# Designing an antibody Fv against polyhydroxyalkanoic acid synthase

The target is polyhydroxyalkanoic acid synthase from Ignavibacteriota.

Target sequence: MSRIKKQFQTKYKADELKNWVSAELLPNPMLSQAINQAAWNGYDLFLDTKIGKGNIIIRDYLVDIDFELNFIGSMASKTIEDTLDQEFKKLESKK

Starting Fv, with VH and VL each numbered sequentially: VH: EVKLLESGGGLVKPGGSLKLSCTASGISSDDNVMSWVRQIPEKRLEWVASIVLVGATLYPDSVAGRFTISRDNVRNILYLQMSSLRSEDTALYYCARIKDFKYWGQGTLVTVSS VL: DIVMTQAAFSNPVTLGTSASISCRSTKSALSDDGILLFYWYLQKPGQSPQLLIYQASNRASGVPNRFSSSGSGTDFTLRISRVEAEDVGVYYCAQLSPESATFGGGTKLEIK

Computed backbone of the complex, before any changes:
């Protein structure tokens, strides 16, 4: 199984990042069409998806993604990583 | 049940282009990876493209950059756009549901010849 | 790159006897989940391929129990007990990975 482990340094505090994840990252069409369950516990987000499962952990200035891909997700792993990189680049370019 | 029907094959000259279609019924979009597989009659089978639910596409080196797989999830149609066609692309083209390659269409013949 | 090798022809068989078809792969079909992503297909004359065995050892729906498959990792064997005339065709092995799907060259089953 493929695994996506990525950390993104950002200029934003945890509350801003949580809002951004909910409003901008998860609605991305590449990601949103696959989600079965999304559950927040504070700043920790659990995702169960058609392509795998894992967590997004939010702290001040940091987003930590740890996601275990199933077989279908492994087929798409490069595309998923590129999508995440692009979304975080967009986040950091604001203001 | 699951039914797959390919169309769009025909005779084309080297360097030309052709777009294949595959209509599918009885398929849920949730689980589907759809693929194109080709076969020179009574010879080996060769995988040539796959498209995954989230829009990711995969190709072997033999067709990468020349073939593009796409799908219309509303109409449940799978496409294969072929360009820069060569004589070695001559084959019977099947669409298949990749889950275990259980469901295959009947194929559409592509002939690349002068 | 994964290469799957089959002999092009089986030894010709007498109806009612057993046949075996072998397939060898350069890379293990064992996934991280412990599932063998290995498959057998029969292509009868003039038809599209039909699935016989999925995930190394499971018969597809409608396949008679005289078909069985065994193997581990890189070496697989399809066995046909009591060969019938309808079993004539080309048998393909296949292996699925996240990056590709690979087919063997096919083994033609011939009746004496």
């Amino acid at each position: 199984m493929s695994r996506i482990k990525k950390q993104f340094q950002t200029k934003y505090k945890a509350d801003e990042l949580k809002n951004w994840v909910s409003a901008e990252l998860l609605p991305n069409p590449m990601l949103s069409q696959a989600i079965n369950q999304a559950a927040w516990n504070g700043y920790d987000l659990f995702l169960d998806t058609k392509i795998g499962k894992g967590n997004i952990i939010i702290r001040d200035y940091l987003v930590d993604i740890d996601f275990e891909l199933n077989f279908i997700g492994s087929m798409a792993s490069k595309t998923i990583e590129d999508t995440l990189d692009q979304e975080f680049k967009k986040l950091e370019s604001k203001k | 049940e699951v039914k797959l029907l390919e169309s769009g094959g025909g005779l084309v000259k080297p360097g030309g282009s052709l777009k294949l279609s595959c209509t599918a019924s009885g398929i849920s979009s949730d689980d589907n990876v759809m693929s194109w597989v080709r076969q020179i009659p009574e010879k080996r089978l060769e995988w040539v493209a796959s498209i995954v639910l989230v829009g990711a596409t995969l190709y072997p080196d033999s067709v990468a950059g020349r073939f593009t797989i796409s799908r219309d999830n509303v109409r449940n149609i799978l496409y294969l756009q072929m360009s820069s066609l060569r004589s070695e692309d001559t084959a019977l083209y099947y669409c298949a549901r990749i889950k275990d390659f259980k469901y295959w269409g009947q194929g559409t013949l592509v002939t690349v010849s002068s | 790159d994964i290469v799957m090798t089959q002999a092009a022809f089986s030894n010709p068989v007498t109806l009612g006897t057993s046949a075996s078809i072998s397939c060898r792969s350069t890379k293990s079909a064992l996934s991280d989940d412990g599932i063998l992503l290995f498959y057998w297909y029969l292509q009868k004359p003039g038809q599209s391929p039909q699935l016989l065995i999925y995930q190394a050892s499971n018969r597809a729906s409608g396949v008679p129990n005289r078909f069985s498959s065994s193997g581990s990792g890189t070496d697989f064997t399809l066995r046909i007990s009591r060969v019938e005339a309808e079993d004539v065709g080309v048998y393909y092995c296949a292996q699925l990975s996240p990056e590709s799907a690979t087919f063997g060259g096919g083994t033609k089953l011939e009746i004496k």

All structures and effects on binding described here come from computation, not from measurement.

1. Problem: What happens on changing VH leucine 58 to phenylalanine, in CDR-H2? Solution: The change is expected to reduce affinity greatly. VH Leu58 rests against target Met75, whereas the variant cannot be placed reliably on the target. Both side chains are hydrophobic, so the likely difficulty is fitting a larger, rigid ring. The starting design remains the parent sequence.

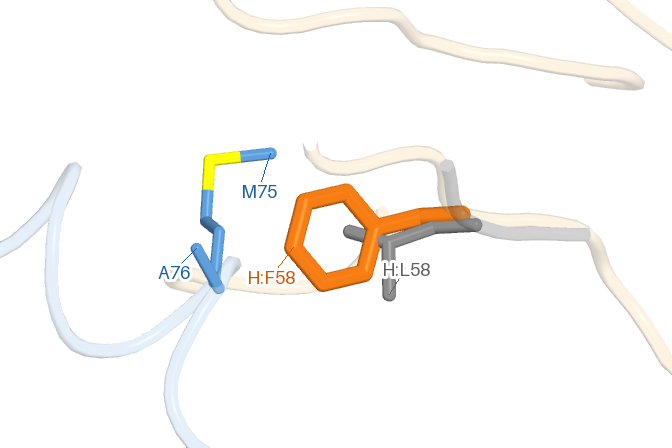
VH leucine 58 to phenylalanine, overlaid on the parent pose near target Met75 and Ala76, with the old side chain gray, the new one orange and target residues blue. The close-ups each come from a single predicted structure, whose polar contacts are dashed; a bond that most other predictions lack is treated as absent in the text.

2. Problem: How does changing VH aspartate 30 to lysine, in CDR-H1, affect binding? Solution: A large reduction in affinity is expected, and aspartate stays. VH Asp30 only grazes target Lys50, and with lysine there is no dependable model of the complex. Putting a positive charge near another lysine plausibly turns attraction into repulsion.

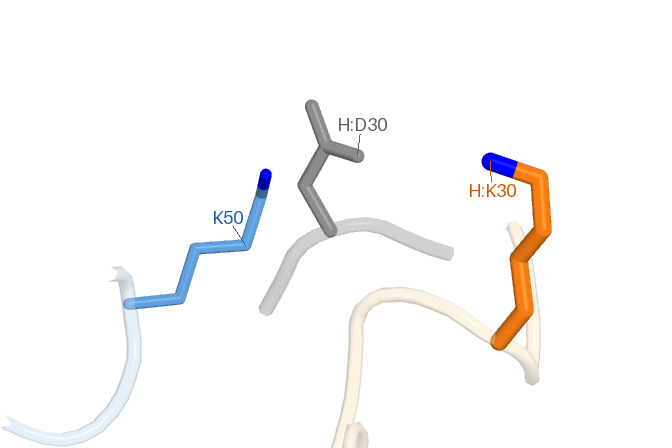
VH aspartate 30 to lysine, overlaid on the parent pose beside target Lys50.

3. Problem: In CDR-L3, what follows from changing VL serine 97 to tyrosine? Solution: This is expected to reduce affinity and is not kept. The serine makes marginal contact with target Phe71, while the variant's binding position is uncertain. The bulky ring may disturb a loop whose neighboring residues, VL Leu96 and Pro98, both meet that phenylalanine.

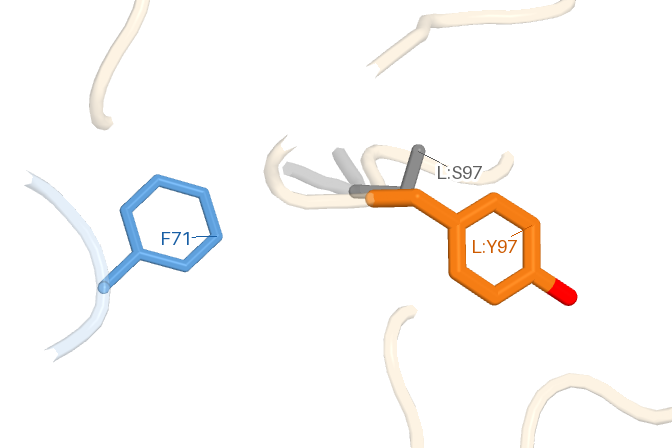
VL serine 97 to tyrosine, with target Phe71.

4. Problem: What does changing VH asparagine 32 to leucine do in CDR-H1? Solution: It is expected to enhance affinity, and the variant becomes the parent sequence. The asparagine has no lasting contact, but leucine lies against target Lys50 and Ile72, probably suiting the hydrocarbon portions of both. Nearby, VH Val52 gains target Ala76, and VH Leu53 trades target Lys50 for Met30 and Ile51.

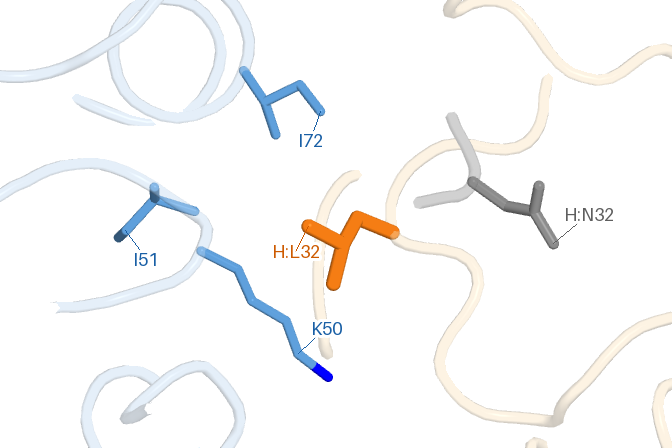
VH asparagine 32 to leucine, with target Lys50, Ile51 and Ile72.

5. Problem: What comes of changing VL serine 97 to glycine, in CDR-L3? Solution: Reduced affinity is expected, so serine stays. Either residue just brushes target Phe71, but in the variant VL Pro98 loses target Met75 and VH Val54 loses target Pro29. Glycine's freer backbone may loosen the loop and shift how the Fv sits.

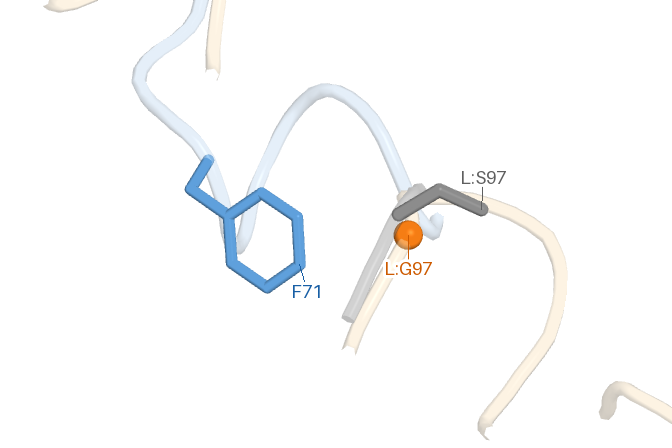
VL serine 97 to glycine, beside target Phe71.

6. Problem: How does the design respond to changing VH valine 54 to arginine, in CDR-H2? Solution: The change is expected to reduce affinity sharply and is dropped. Valine nestles against target Pro29 and Met30, whereas the arginine variant has no convincing bound arrangement. A long, charged side chain seems poorly matched to this nonpolar spot.

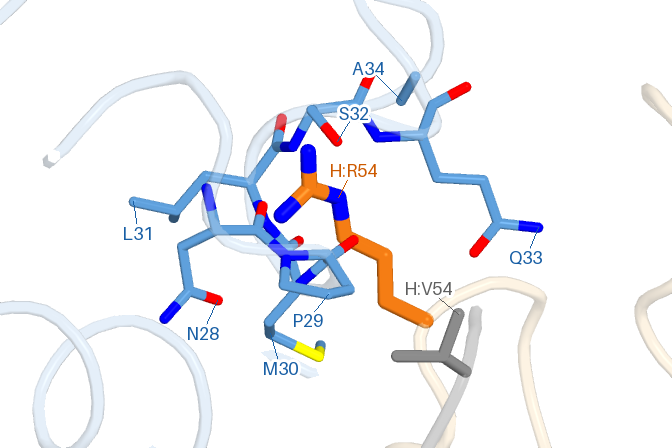
VH valine 54 to arginine, overlaid on the parent pose beside target residues Asn28 through Ala34.

7. Problem: What about changing VH valine 54 to serine? Solution: This too is expected to reduce affinity greatly, and valine is retained. Valine's fit against target Pro29 and Met30 gives way to a complex that cannot be modelled with confidence. Since serine is small, bulk alone cannot explain both variants; the position appears to need a hydrophobic surface.

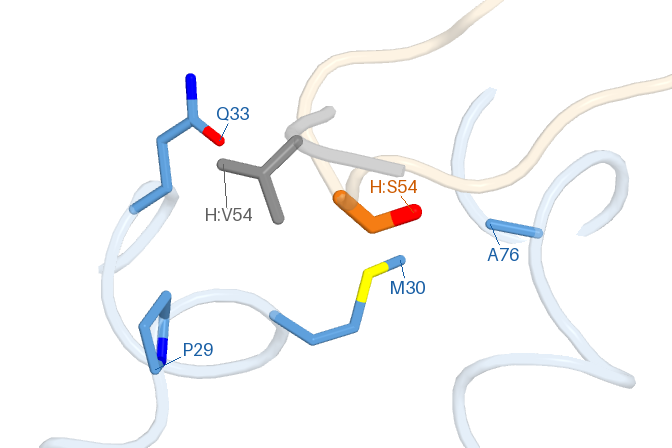
VH valine 54 to serine, overlaid on the parent pose with target Pro29, Met30, Gln33 and Ala76.

8. Problem: What is the effect of changing VH glycine 55 to arginine, in CDR-H2? Solution: Enhanced affinity is expected, and the change joins the parent sequence. Glycine scarcely reaches target Met30. Arginine lies along target Met30 and Thr79 and hydrogen bonds to Thr83, while VH Leu32 gains target Gln33. The long arginine stem can cover nonpolar surface while delivering a polar tip to a partner, which probably accounts for the gain.

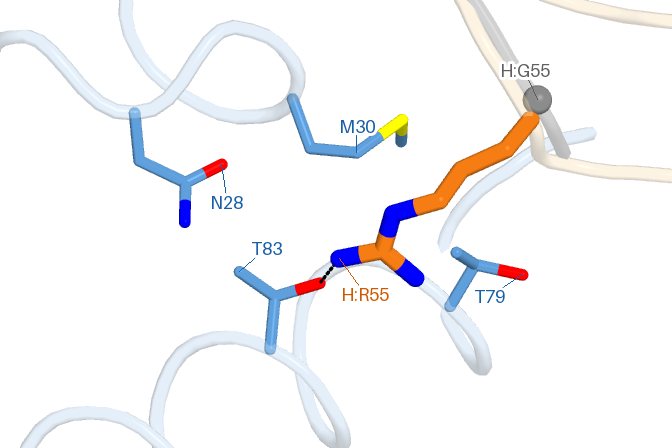
VH glycine 55 to arginine, with target Asn28, Met30, Thr79 and Thr83.

9. Problem: In CDR-L1, what results from changing VL aspartate 33 to glutamate? Solution: Affinity is expected to stay about the same, and the parent sequence keeps aspartate. Aspartate contacts target Met1, whereas the longer glutamate meets target Asn70 and hydrogen bonds to the backbone of Phe71. The new interactions may simply offset the one given up.

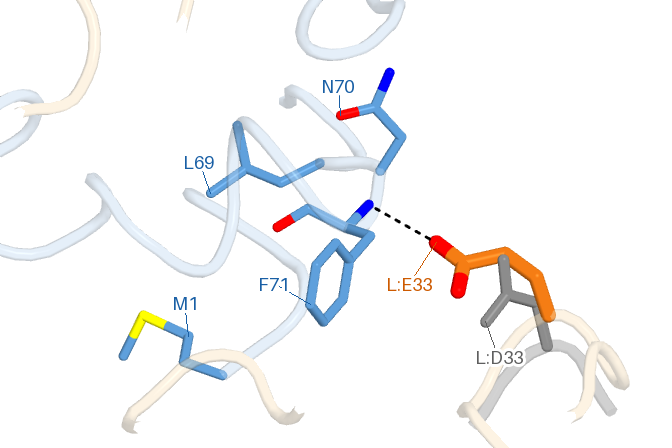
VL aspartate 33 to glutamate, with target Met1, Leu69, Asn70 and Phe71.

10. Problem: What happens on changing VH arginine 55 to tyrosine, in CDR-H2? Solution: The change is expected to reduce affinity substantially, so arginine stays. Tyrosine still covers target Met30 and Thr79, but the hydrogen bond to Thr83 disappears, as does the contact between VH Leu32 and target Gln33. This suggests that arginine's reach and polar tip matter beyond the surface it covers.

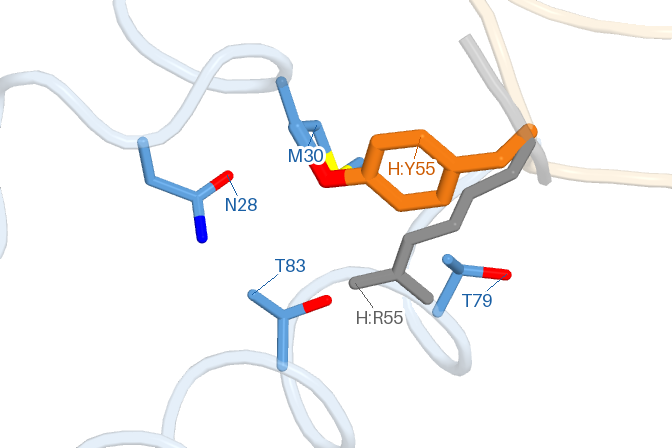
VH arginine 55 to tyrosine, with target Asn28, Met30, Thr79 and Thr83.

11. Problem: How does changing VL phenylalanine 38 to leucine, in CDR-L1, play out? Solution: Expected affinity is essentially unchanged, and the variant is not adopted. Neither side chain holds a steady contact with the target. Exchanging one hydrophobic residue for another here presumably leaves the binding surface intact.

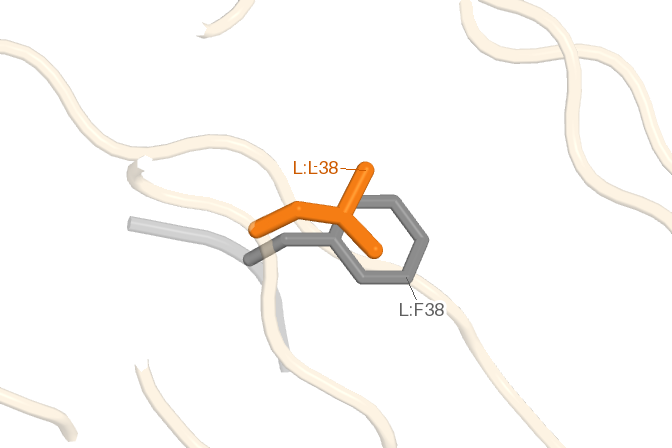
VL phenylalanine 38 to leucine, with no target residue close enough to draw.

12. Problem: What does changing VL proline 98 to lysine do in CDR-L3? Solution: It is expected to leave affinity much as it is, and proline remains. Proline sits against target Phe71, Ser74 and Met75. Lysine keeps Ser74 and Met75 but not Phe71, and VH Val33 loses target Met75. Lysine's hydrocarbon stem may partly replace the ring, though the contacts do not explain why the losses cost so little.

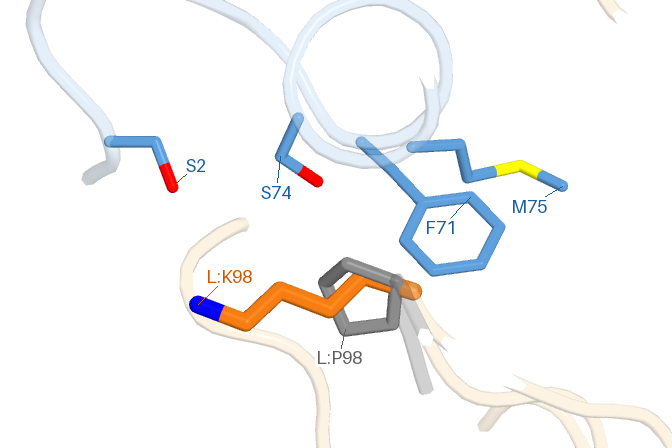
VL proline 98 to lysine, with target Ser2, Phe71, Ser74 and Met75.

13. Problem: In CDR-H3, what follows from changing VH isoleucine 98 to glutamate? Solution: This is expected to enhance affinity, giving a new parent sequence. Neither residue engages the target consistently. The variant even loses a salt bridge between VH Asp30 and target Lys50, and the contact of VH Leu32 with target Gln33. The contacts do not explain the gain; an indirect effect on loop shape is one possibility.

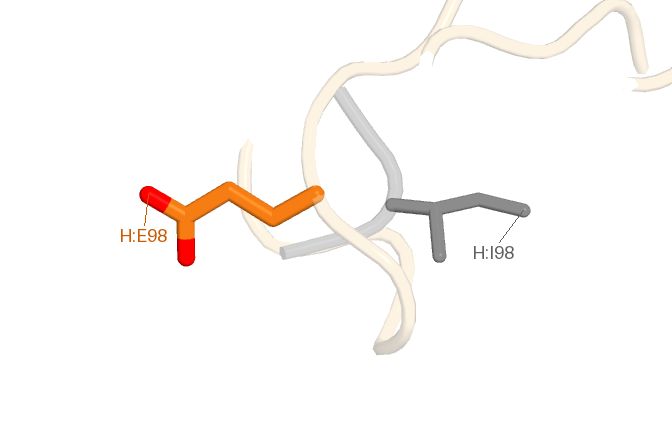
VH isoleucine 98 to glutamate, with no target residue near enough to show.

14. Problem: What comes of changing VL serine 97 to proline, in CDR-L3? Solution: A steep reduction in affinity is expected, and serine is kept. Both residues only skim target Phe71, so direct contacts offer no explanation. Taken with tyrosine and glycine, proline suggests that serine supports a loop shape sensitive to added bulk, freedom or constraint.

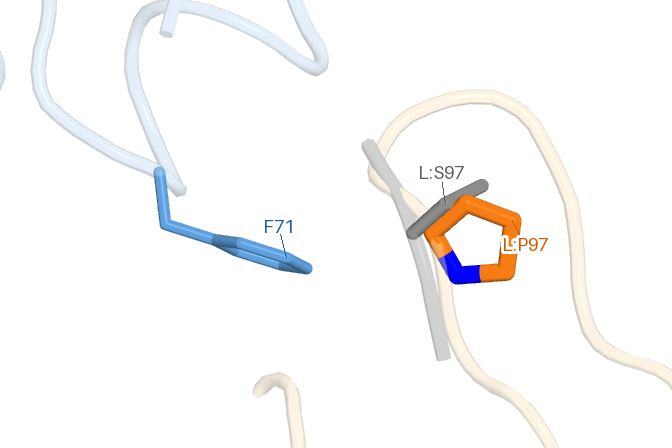
VL serine 97 to proline, next to target Phe71.

15. Problem: How does changing VH leucine 32 to lysine, in CDR-H1, affect binding? Solution: It is expected to reduce affinity greatly and is discarded. Lysine meets target Lys50 and Ile72 as leucine does, and VH Leu53 also gains target Ile72. Contact need not be favorable, however: a positive charge beside another lysine and a nonpolar isoleucine is probably costly.

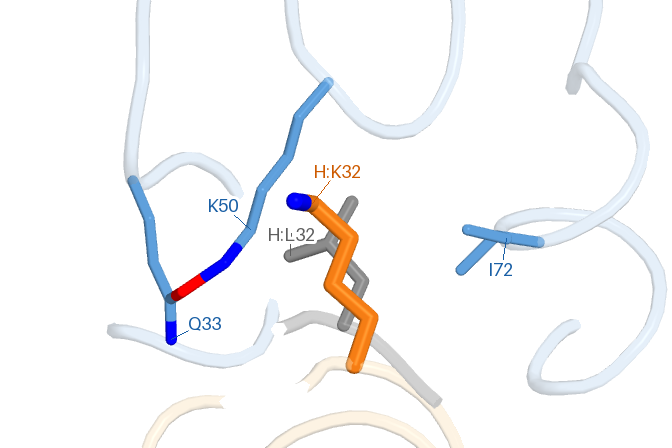
VH leucine 32 to lysine, with target Gln33, Lys50 and Ile72.

16. Problem: What is the effect of changing VH alanine 56 to threonine, in CDR-H2? Solution: Much reduced affinity is expected, so alanine stays. Alanine fits against target Ala76 and Thr79. Threonine keeps the Ala76 contact and hydrogen bonds to Thr79, but VH Val52 loses target Ala76. The branched side chain may crowd a close fit against the helix, outweighing the new bond.

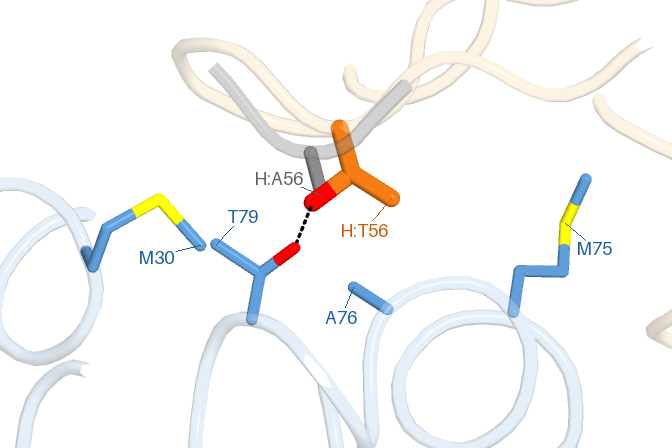
VH alanine 56 to threonine, with target Met30, Met75, Ala76 and Thr79.

17. Problem: What results from changing VH leucine 32 to asparagine, the starting residue at this CDR-H1 position? Solution: The reversal is expected to reduce affinity, and leucine remains. In this setting asparagine does reach target Lys50 and Ile72, like leucine, and VH Leu53 gains target Ile72. Leucine outperforms both asparagine and lysine, which points to nonpolar character as its advantage.

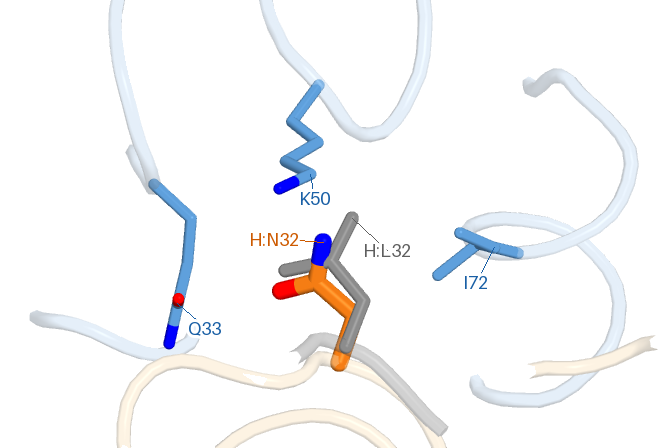
VH leucine 32 to asparagine, with target Gln33, Lys50 and Ile72.

The best design overall carries three VH changes: asparagine 32 to leucine, glycine 55 to arginine and isoleucine 98 to glutamate. Together they are expected to enhance affinity greatly over the start, and the interface is modelled with confidence.

Final Fv: VH: EVKLLESGGGLVKPGGSLKLSCTASGISSDDLVMSWVRQIPEKRLEWVASIVLVRATLYPDSVAGRFTISRDNVRNILYLQMSSLRSEDTALYYCAREKDFKYWGQGTLVTVSS VL: DIVMTQAAFSNPVTLGTSASISCRSTKSALSDDGILLFYWYLQKPGQSPQLLIYQASNRASGVPNRFSSSGSGTDFTLRISRVEAEDVGVYYCAQLSPESATFGGGTKLEIK

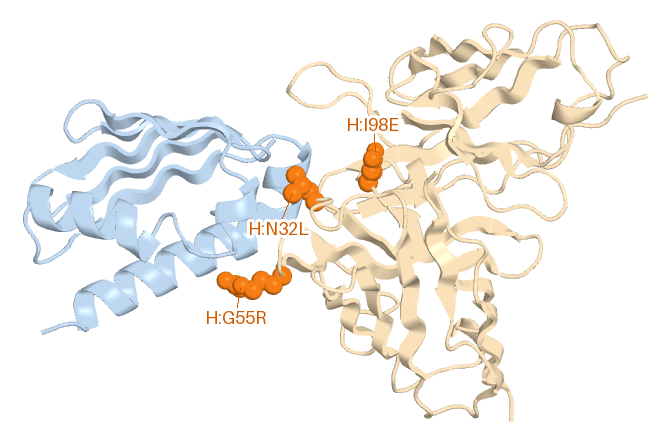
The whole final complex, with the target pale blue, the Fv pale orange and side chains that differ from the start as orange spheres.

For this target, the predictions favor a largely hydrophobic grip on the helical surface from Phe71 to Thr83, extending to the loop residues Pro29, Met30, Lys50 and Ile51. CDR-H2 carries much of it: VH Val52, Ala56 and Leu58 line the helix, while VH Leu53 and Val54 meet the loops around target Met30. VH Leu32 and Val33 cover target Ile72, and VH Lys99, VL Leu37 and VL Pro98 gather around target Phe71. VL Asp32 adds a hydrogen bond to the backbone of target Met1.

The preferred side chains are aliphatic at VH 32, 54 and 58, small at VH 56, and long with a hydrogen-bonding tip at VH 55, where arginine reaches target Thr83. Glutamate at VH 98 and serine at VL 97 are favored despite little or no direct contact, while VL 33, 38 and 98 each tolerate the one alternative tried. The predictions weigh against lysine at VH 30 or 32 near target Lys50, polar or charged residues at VH 54, aromatic rings at VH 55 or 58, extra bulk at VH 56, and tyrosine, glycine or proline at VL 97.